A minibinder against a DUF2795 domain-containing protein

The starting design was a 93-residue helical minibinder that lay with its third helix against a DUF2795 domain-containing protein from Gammaproteobacteria, flanked by its first and fifth helices. Nothing was tested at the bench: all structures and binding effects were computed.

Target sequence: MARAFGKMRSHEEKPEYQPSKKGGAEAMNAPSAAKIASLFSGVDFPASSHELKNYAQGRASDEEMRVIEKFHDHTYRDMSDVAKEVGRVT

Starting binder: SSEDEALIDAAYNRIAELLRSGDKDVETIAETIKEIFREVPDRNLADIVAFAIYEALQEFGFKNLEELIDALAELDPALARMFRKFETDEDES

Structure prediction before any mutation:
């Protein structure tokens, strides 16, 4: 029951609609994993999950906090580790 | 920031549009990636942009990541290193 529009349709079934007057291709944003990870762009790495969660306090929405709370308890070496973790838990 | 998010979205969409058009030529994709990174000055943001591009490749069924990384290594070895992180840890299937 994926009630949301799940993952992107991956190819040729309906590639074009008329987006130019409504902001078409730009309306298809990057998946939320990269955007949630960008919340931490000001963090000095390496960082622990607790440091990331503390950093997120007051910066993340409730929805984002539900994702961040699932981060494994280990040390994140750089931002790509954070982005991968967001992708894993979502 | 909103500027960072716009860069992330633009990077994803440029790769997605390229793949949607059916052009899966590795050299074309690699050159497009290099152009995207000309506008990414920060290391943390660069890692995120690389991940967003990787997400586009995955979402659109791109299968030649190893060849793409090789093409990137010829253009800019630092870019290749960023994408190698996703190759070795990408999944447990």
């Amino acid at each position: 029951m994926a009630r949301a529009f799940g993952k992107m349709r991956s190819h040729e079934e309906k590639p074009e609609y008329q987006p130019s007057k409504k902001g078409g291709a730009e309306a298809m944003n990057a998946p939320s994993a990269a955007k949630i990870a960008s919340l931490f762009s000001g963090v000095d790495f390496p960082a622990s999950s607790h440091e990331l969660k503390n950093y997120a306090q007051g910066r993340a929405s409730d929805e984002e906090m539900r994702v961040i709370e699932k981060f494994h308890d280990h040390t994140y070496r750089d931002m790509s580790d954070v982005a991968k973790e967001v992708g894993r838990v979502t | 920031s909103s500027e960072d998010e716009a860069l992330i979205d633009a990077a994803y969409n440029r790769i997605a549009e390229l793949l949607r058009s059916g052009d899966k030529d590795v050299e074309t994709i690699a050159e497009t990636i290099k152009e995207i990174f000309r506008e990414v000055p920060d290391r943390n943001l660069a890692d995120i942009v690389a991940f967003a591009i990787y997400e586009a490749l995955q979402e659109f069924g791109f299968k030649n990541l190893e060849e793409l990384i090789d093409a990137l290594a010829e253009l800019d070895p630092a870019l290749a290193r960023m994408f190698r992180k996703f190759e070795t840890d990408e999944d447990e299937s």

On binder helix 3, Asn44, Asp47, Ile48, Phe51 and Glu55 met a patch that included the target's Pro31, Ala34, Ser38, Met79 and Ala83. From helix 1, Asp9 formed a salt bridge with target Lys35, and Tyr12 rested against target Pro31. From helix 5, Lys85 paired with target Asp78, and Phe86 leaned on target Ser80 and Lys84. All mutations below were in the binder, and each mutant was compared with the reference, the best design up to that point.

The mutant p.Glu5Asp + p.Glu59Ala ranked better and became the reference. Glu5 had only grazed target Ser38, whereas Asp5 lay against target Lys35; position 59 made no lasting contact either way. The binder shifted, and Asp9 lost its hydrogen bond to the target backbone, but Glu55 gained one at target Ala33. That repositioning may explain the gain, which cannot be assigned to either mutation alone.

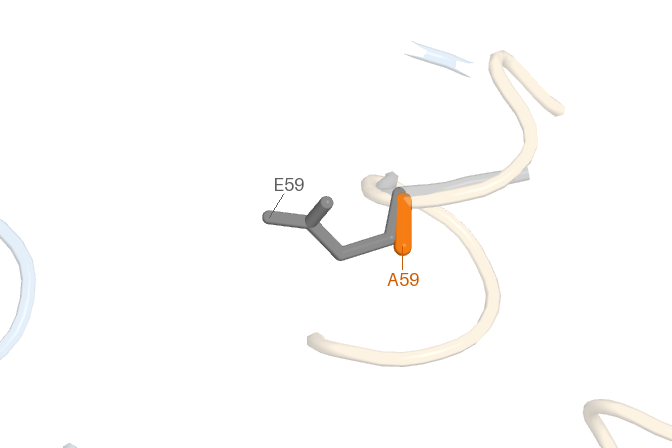
Close-up of p.Glu59Ala, with the old binder laid onto the new pose and no target residue near enough to draw; close-ups show old side chains in gray, new ones in orange and target residues in blue. Only one of the repeated predictions is pictured each time, with dashes for its possible hydrogen bonds; only those that persist from model to model count as bonds in the text.

Next, p.Glu55Ile + p.Phe86Gln was predicted to be severely damaging, leaving no reliable pose. Glu55 had hydrogen-bonded to the backbone of target Ala33 and Ala34, near the start of a helix, where exposed amide groups suit a carboxylate. Isoleucine cannot accept such bonds, though losing the Phe86 ring against target Lys84 may also have mattered.

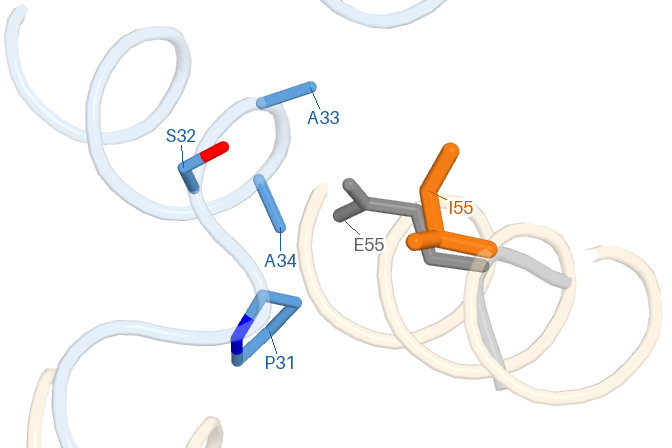
p.Glu55Ile, laid onto the earlier pose, with target Pro31, Ser32, Ala33 and Ala34.

With p.Ile48Ala + p.Lys85Arg, the design ranked far worse and could not be placed with confidence. Ile48 had covered target Ala34, Ser38 and Met79, a surface alanine is probably too small to fill. Arginine kept the charge with which Lys85 had engaged target Asp78, but its different shape could have contributed.

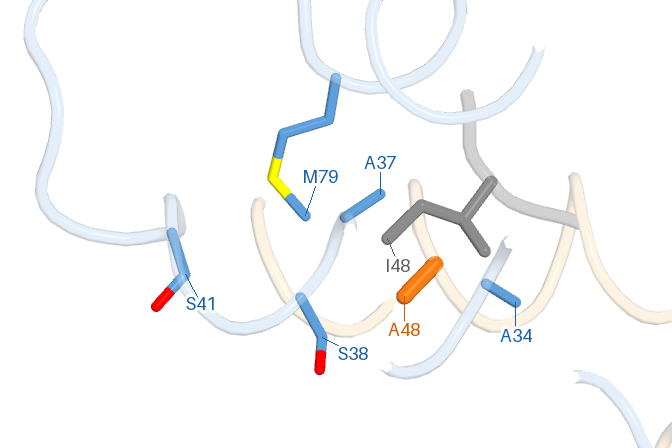
p.Ile48Ala with target Ala34, Ala37, Ser38 and Met79.

The pair p.Ile8Tyr + p.Phe86Arg was expected to hurt greatly, and no dependable complex emerged. Ile8 had just brushed target Pro31, Ala34 and Ser38, so a bulky ring may have crowded that edge. Arginine at 86 would also bring positive charge toward target Lys84.

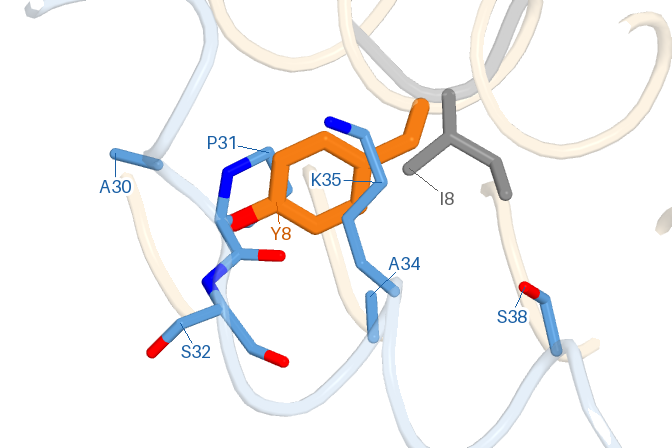
p.Ile8Tyr, laid onto the earlier pose, with target Pro31, Ala34, Lys35 and Ser38.

For p.Glu55Asp + p.Phe60Gly, binding was predicted to be heavily impaired, with the pose left uncertain. Aspartate keeps the charge but is one methylene shorter, perhaps too short to reach the target backbone. Phe60 had no stable contact with the target, but glycine could have loosened the binder's third helix.

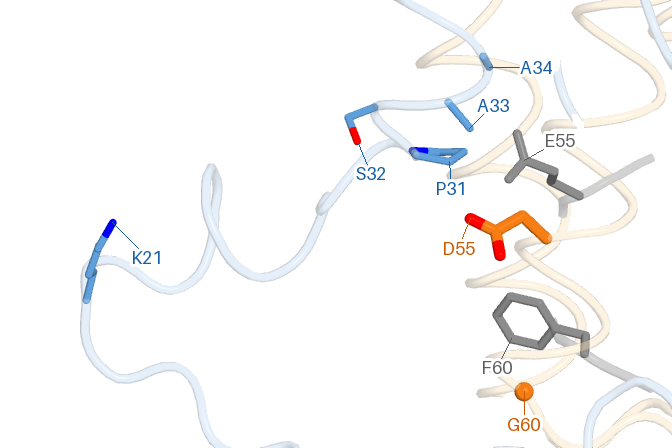
p.Glu55Asp and p.Phe60Gly with target Lys21, Pro31, Ser32, Ala33 and Ala34.

The combination p.Arg20Glu + p.Ile48Val was predicted to be tolerated, ranking about level with the reference, and was not kept. Position 20 stayed out of the interface. Valine, branched and nonpolar like isoleucine, retained the contacts with target Ala34, Ser38 and Met79 and added Ala37.

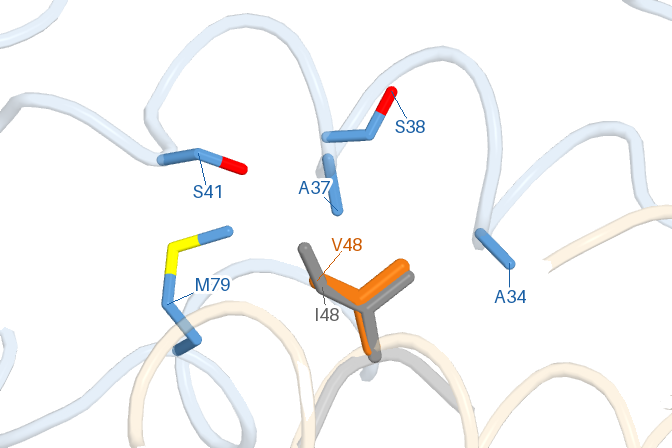
p.Ile48Val with target Ala34, Ala37, Ser38 and Met79.

The mutant p.Ile8Ala + p.Glu55Thr ranked far worse and had no trustworthy pose. Threonine is polar but short and uncharged, so it probably could not reproduce the backbone bonds of Glu55. Alanine at 8 also trimmed away a side chain that had lightly touched the target.

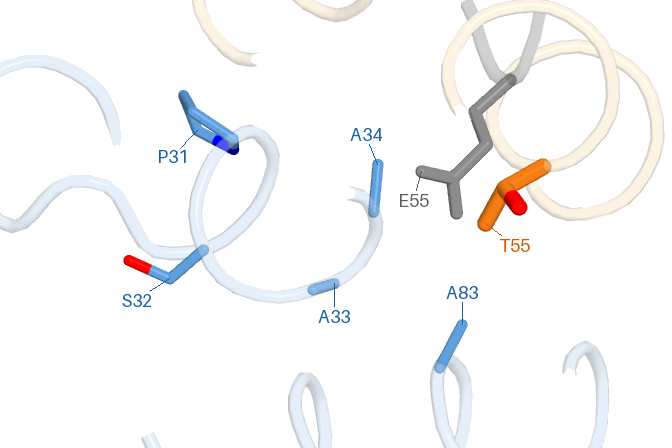
p.Glu55Thr with target Pro31, Ser32, Ala33 and Ala34.

Then p.Asp9Glu + p.Phe51Leu was predicted to improve binding, and it became the reference. Phe51 had touched target Ala33, Ala83 and Lys84; Leu51 exchanged Lys84 for Ala34 and Val86. As the binder moved, Ile48 reached target Ala37 and Phe86 reached target Ala83, suggesting that leucine let the helices nestle closer. Position 9 traded its salt bridge for contact with target Met28, and Asp5 left target Lys35. The two mutations were not separated.

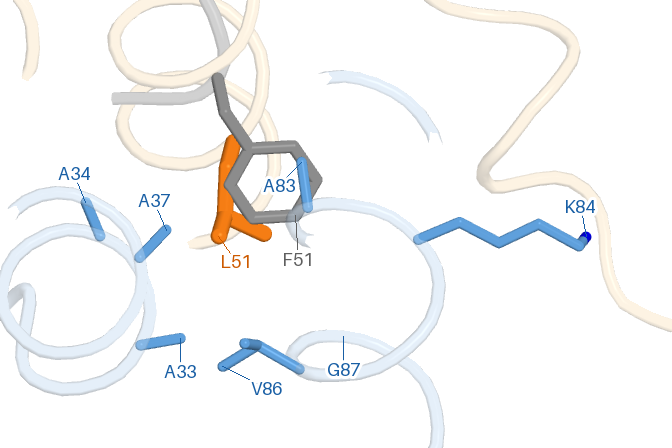
p.Phe51Leu with target Ala33, Ala34, Ala83, Lys84 and Val86.

In p.Asn44Val + p.Leu51Phe, the mutations were expected to hurt badly, and the binder found no convincing placement. Asn44 had lain against target Met79, and valine there is less favorable in a helix and has no polar group. The returning ring at 51 also undid the leucine packing, although earlier designs had accommodated it.

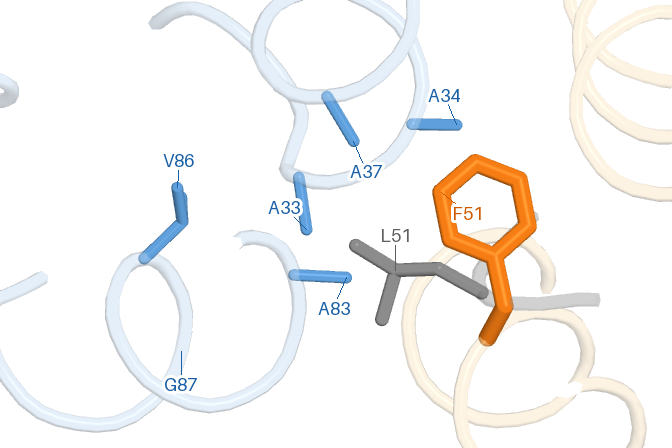
p.Leu51Phe with target Ala33, Ala34, Ala83 and Val86.

The helix 1 mutant p.Tyr12Val + p.Asn13Leu ranked far worse. Tyr12 had rested on target Pro31, a common pairing of an aromatic ring with proline, and Asn13 had skimmed target Ala27. Neither replacement held a contact. The pose moved, and Glu55 lost a hydrogen bond to the backbone of target Ser32.

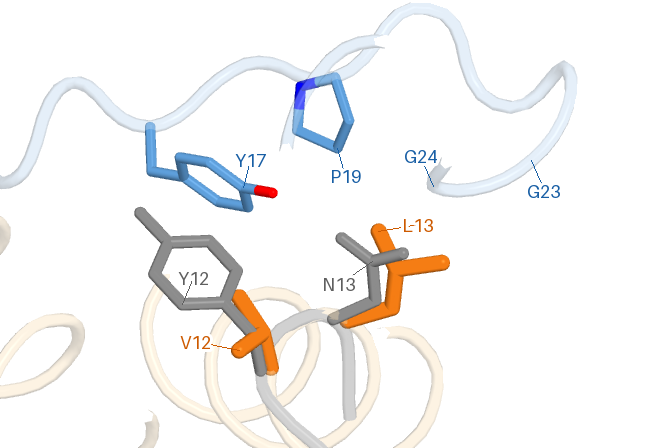
p.Tyr12Val and p.Asn13Leu, with the old binder laid onto the new pose, and target Tyr17, Pro19, Gly23 and Gly24.

On its own, p.Leu19Phe was predicted to be neutral and was not adopted. Neither side chain engaged the target. The pose shifted and the same bond from Glu55 to target Ser32 disappeared, so that loss alone probably did not account for the previous result.

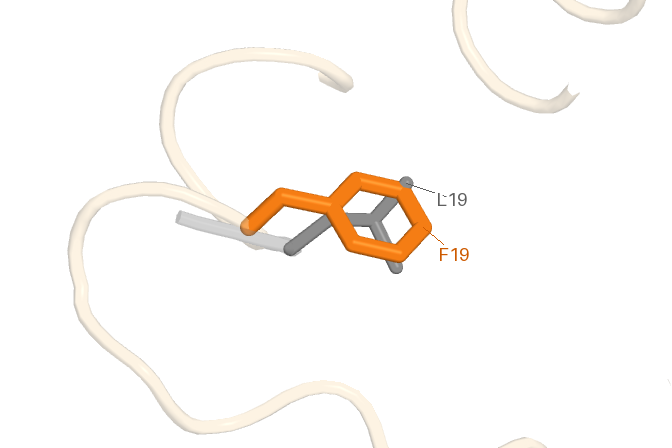
p.Leu19Phe, with no target residue close enough to draw.

The single mutation p.Phe60His was predicted to be advantageous and was carried into the reference. Neither ring made steady contact with the target, but Glu9 gained a salt bridge with target Lys35, and Glu55 settled against target Ser32. Any benefit was presumably indirect, through the way the binder presented its helices.

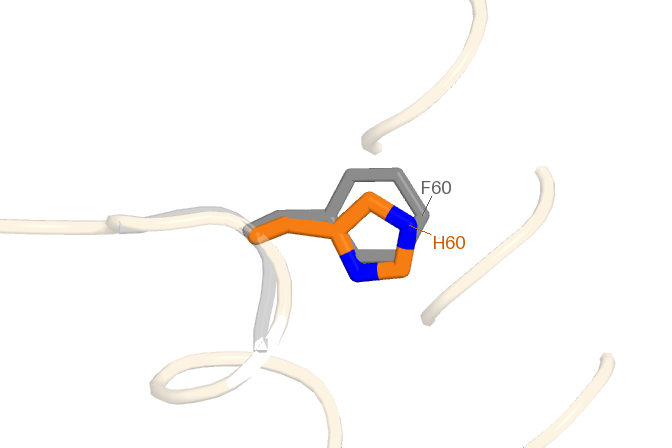
p.Phe60His, with the old binder laid onto the new pose and no target residue near enough to draw.

In a binder loop, p.Asn64Arg ranked worse. Both side chains stayed clear of the target, and the contacts offered no explanation.

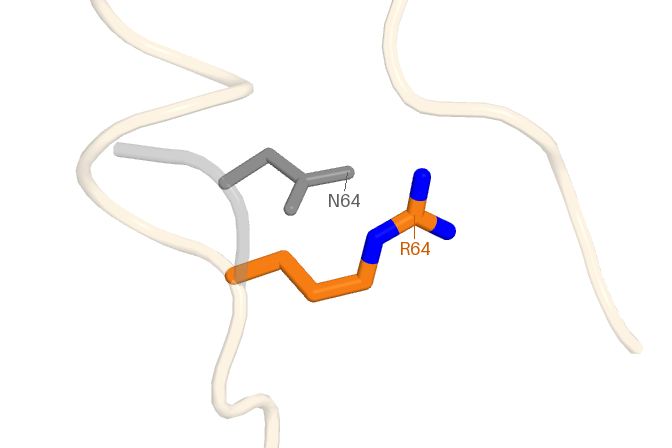
p.Asn64Arg, with no target residue within drawing distance.

Together, p.Glu55Asp + p.Lys85Ile were predicted to impair binding. Glu55 had bonded to the backbone of target Ser32, Ala33 and Ala34 and to the Ser32 side chain; Asp55 merely touched Ala33, consistent with insufficient reach. Ile85 lay against target Ser80 and Lys84 but lost the lysine's hydrogen bond to Ser80 and salt bridge to Asp81. The pose shifted too, separating Glu9 from target Lys35.

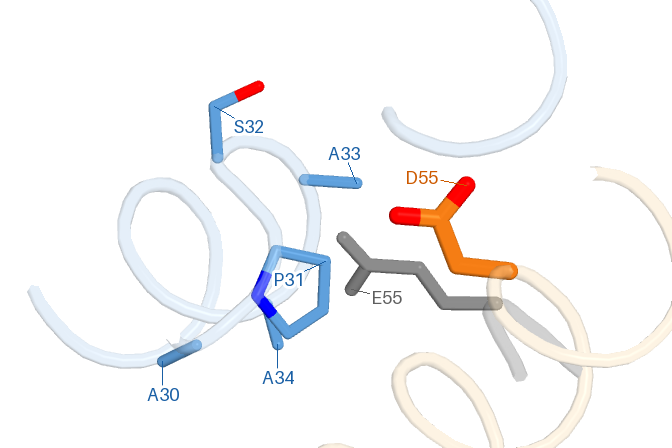
p.Glu55Asp with target Pro31, Ser32, Ala33 and Ala34.

Made alone, p.Ile48Val ranked far worse. Valine touched the same target residues as isoleucine, Ala34, Ala37, Ser38 and Met79, so the contacts did not explain the drop. It had been tolerated alongside p.Arg20Glu in an earlier reference, which suggests that the cost of losing one carbon depended on the surrounding design.

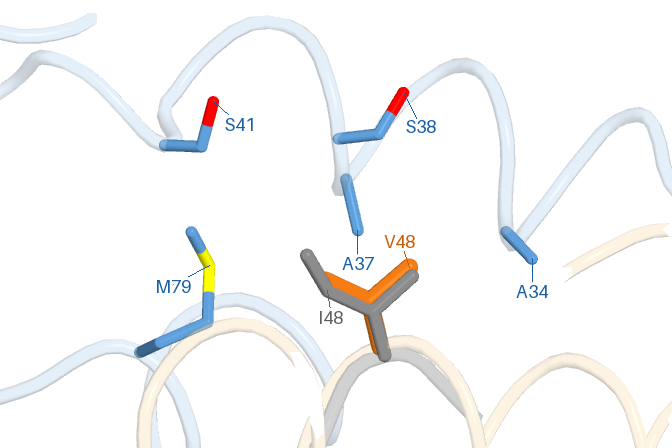
p.Ile48Val with target Ala34, Ala37, Ser38, Ser41 and Met79.

The mutant p.Glu9Asp + p.Ile48Val was expected to hurt substantially. Asp9 kept the salt bridge with target Lys35, and Val48 kept its neighbors. Asn44 gained a backbone bond at target Ser41, but Tyr12 lost target Ala30, Leu51 lost target Val86, and Glu55 lost its bond to the Ser32 backbone. Since valine alone had caused a large drop, it was the likelier cause.

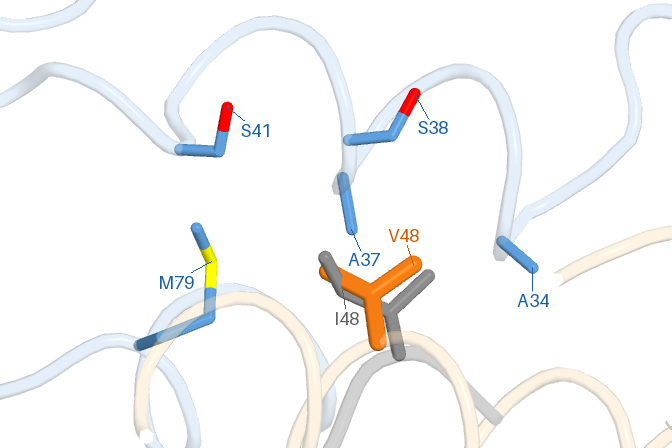
p.Ile48Val with target Ala34, Ala37, Ser38 and Met79.

With p.Leu51Phe + p.Asp89Ser, the prediction was strongly damaging. Loop position 89 had no persistent target contact before or after. Phe51 kept target Ala33, Ala34 and Ala83 but lost Val86. The binder moved, pulling Ile48 off target Ala37 and breaking the bonds from Glu55 to target Ser32. New polar contacts from Asn44, Asp47 and Lys85 did not compensate. The larger ring may have propped the interface open, though it was not tested alone.

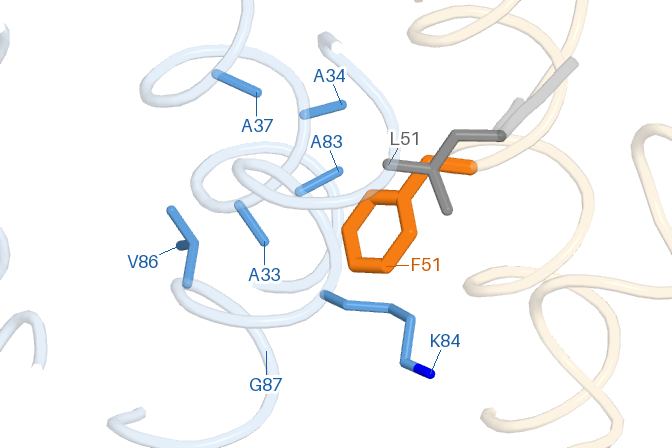
p.Leu51Phe with target Ala33, Ala34, Ala37, Ala83 and Val86.

The best design overall carried p.Glu5Asp + p.Asp9Glu + p.Phe51Leu + p.Glu59Ala + p.Phe60His. It ranked far better than the start, with a confidently predicted interface.

Final binder: SSEDDALIEAAYNRIAELLRSGDKDVETIAETIKEIFREVPDRNLADIVALAIYEALQAHGFKNLEELIDALAELDPALARMFRKFETDEDES

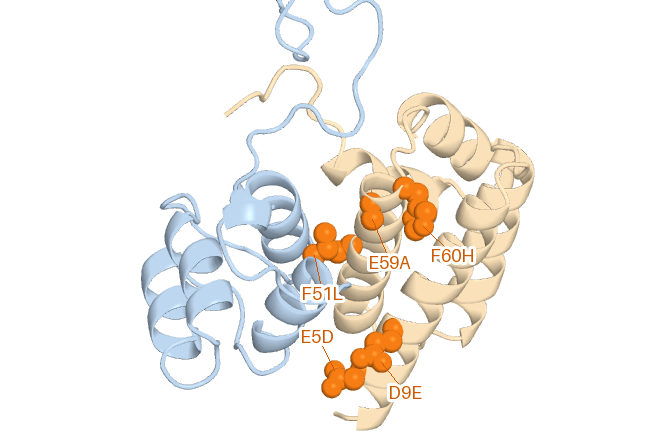
The final complex, with the target in pale blue, the binder in pale orange and side chains that differ from the start as orange spheres.

The predictions favored a binder whose third helix fitted closely against the target's two alanine-rich helices. That meant isoleucine at 48 over target Ala34, Ala37, Ser38 and Met79, and leucine at 51 between target Ala33, Ala34, Ala83 and Val86. At 55 they favored glutamate, long enough to reach the backbone of target Ser32 to Ala34. Every mutant that replaced it ranked lower, although each carried a second mutation.

Around this core, the favored design had an acid at 9 for target Lys35, tyrosine at 12 on target Pro31, lysine at 85 for target Ser80 and Asp81, and phenylalanine at 86 against target Ala83 and Lys84. Binder Asn44 and Asp47 bordered target Met79, with Asp47 still close to the like charge of target Asp78. The predictions argued against shrinking 48 in the refined interface, restoring a ring at 51, shortening or neutralizing 55, and stripping the rings from 12 or 86, though most of this evidence came from paired mutations. They also cautioned against treating noncontact positions as free, since single mutations at 60 and 64 moved the ranking in opposite directions.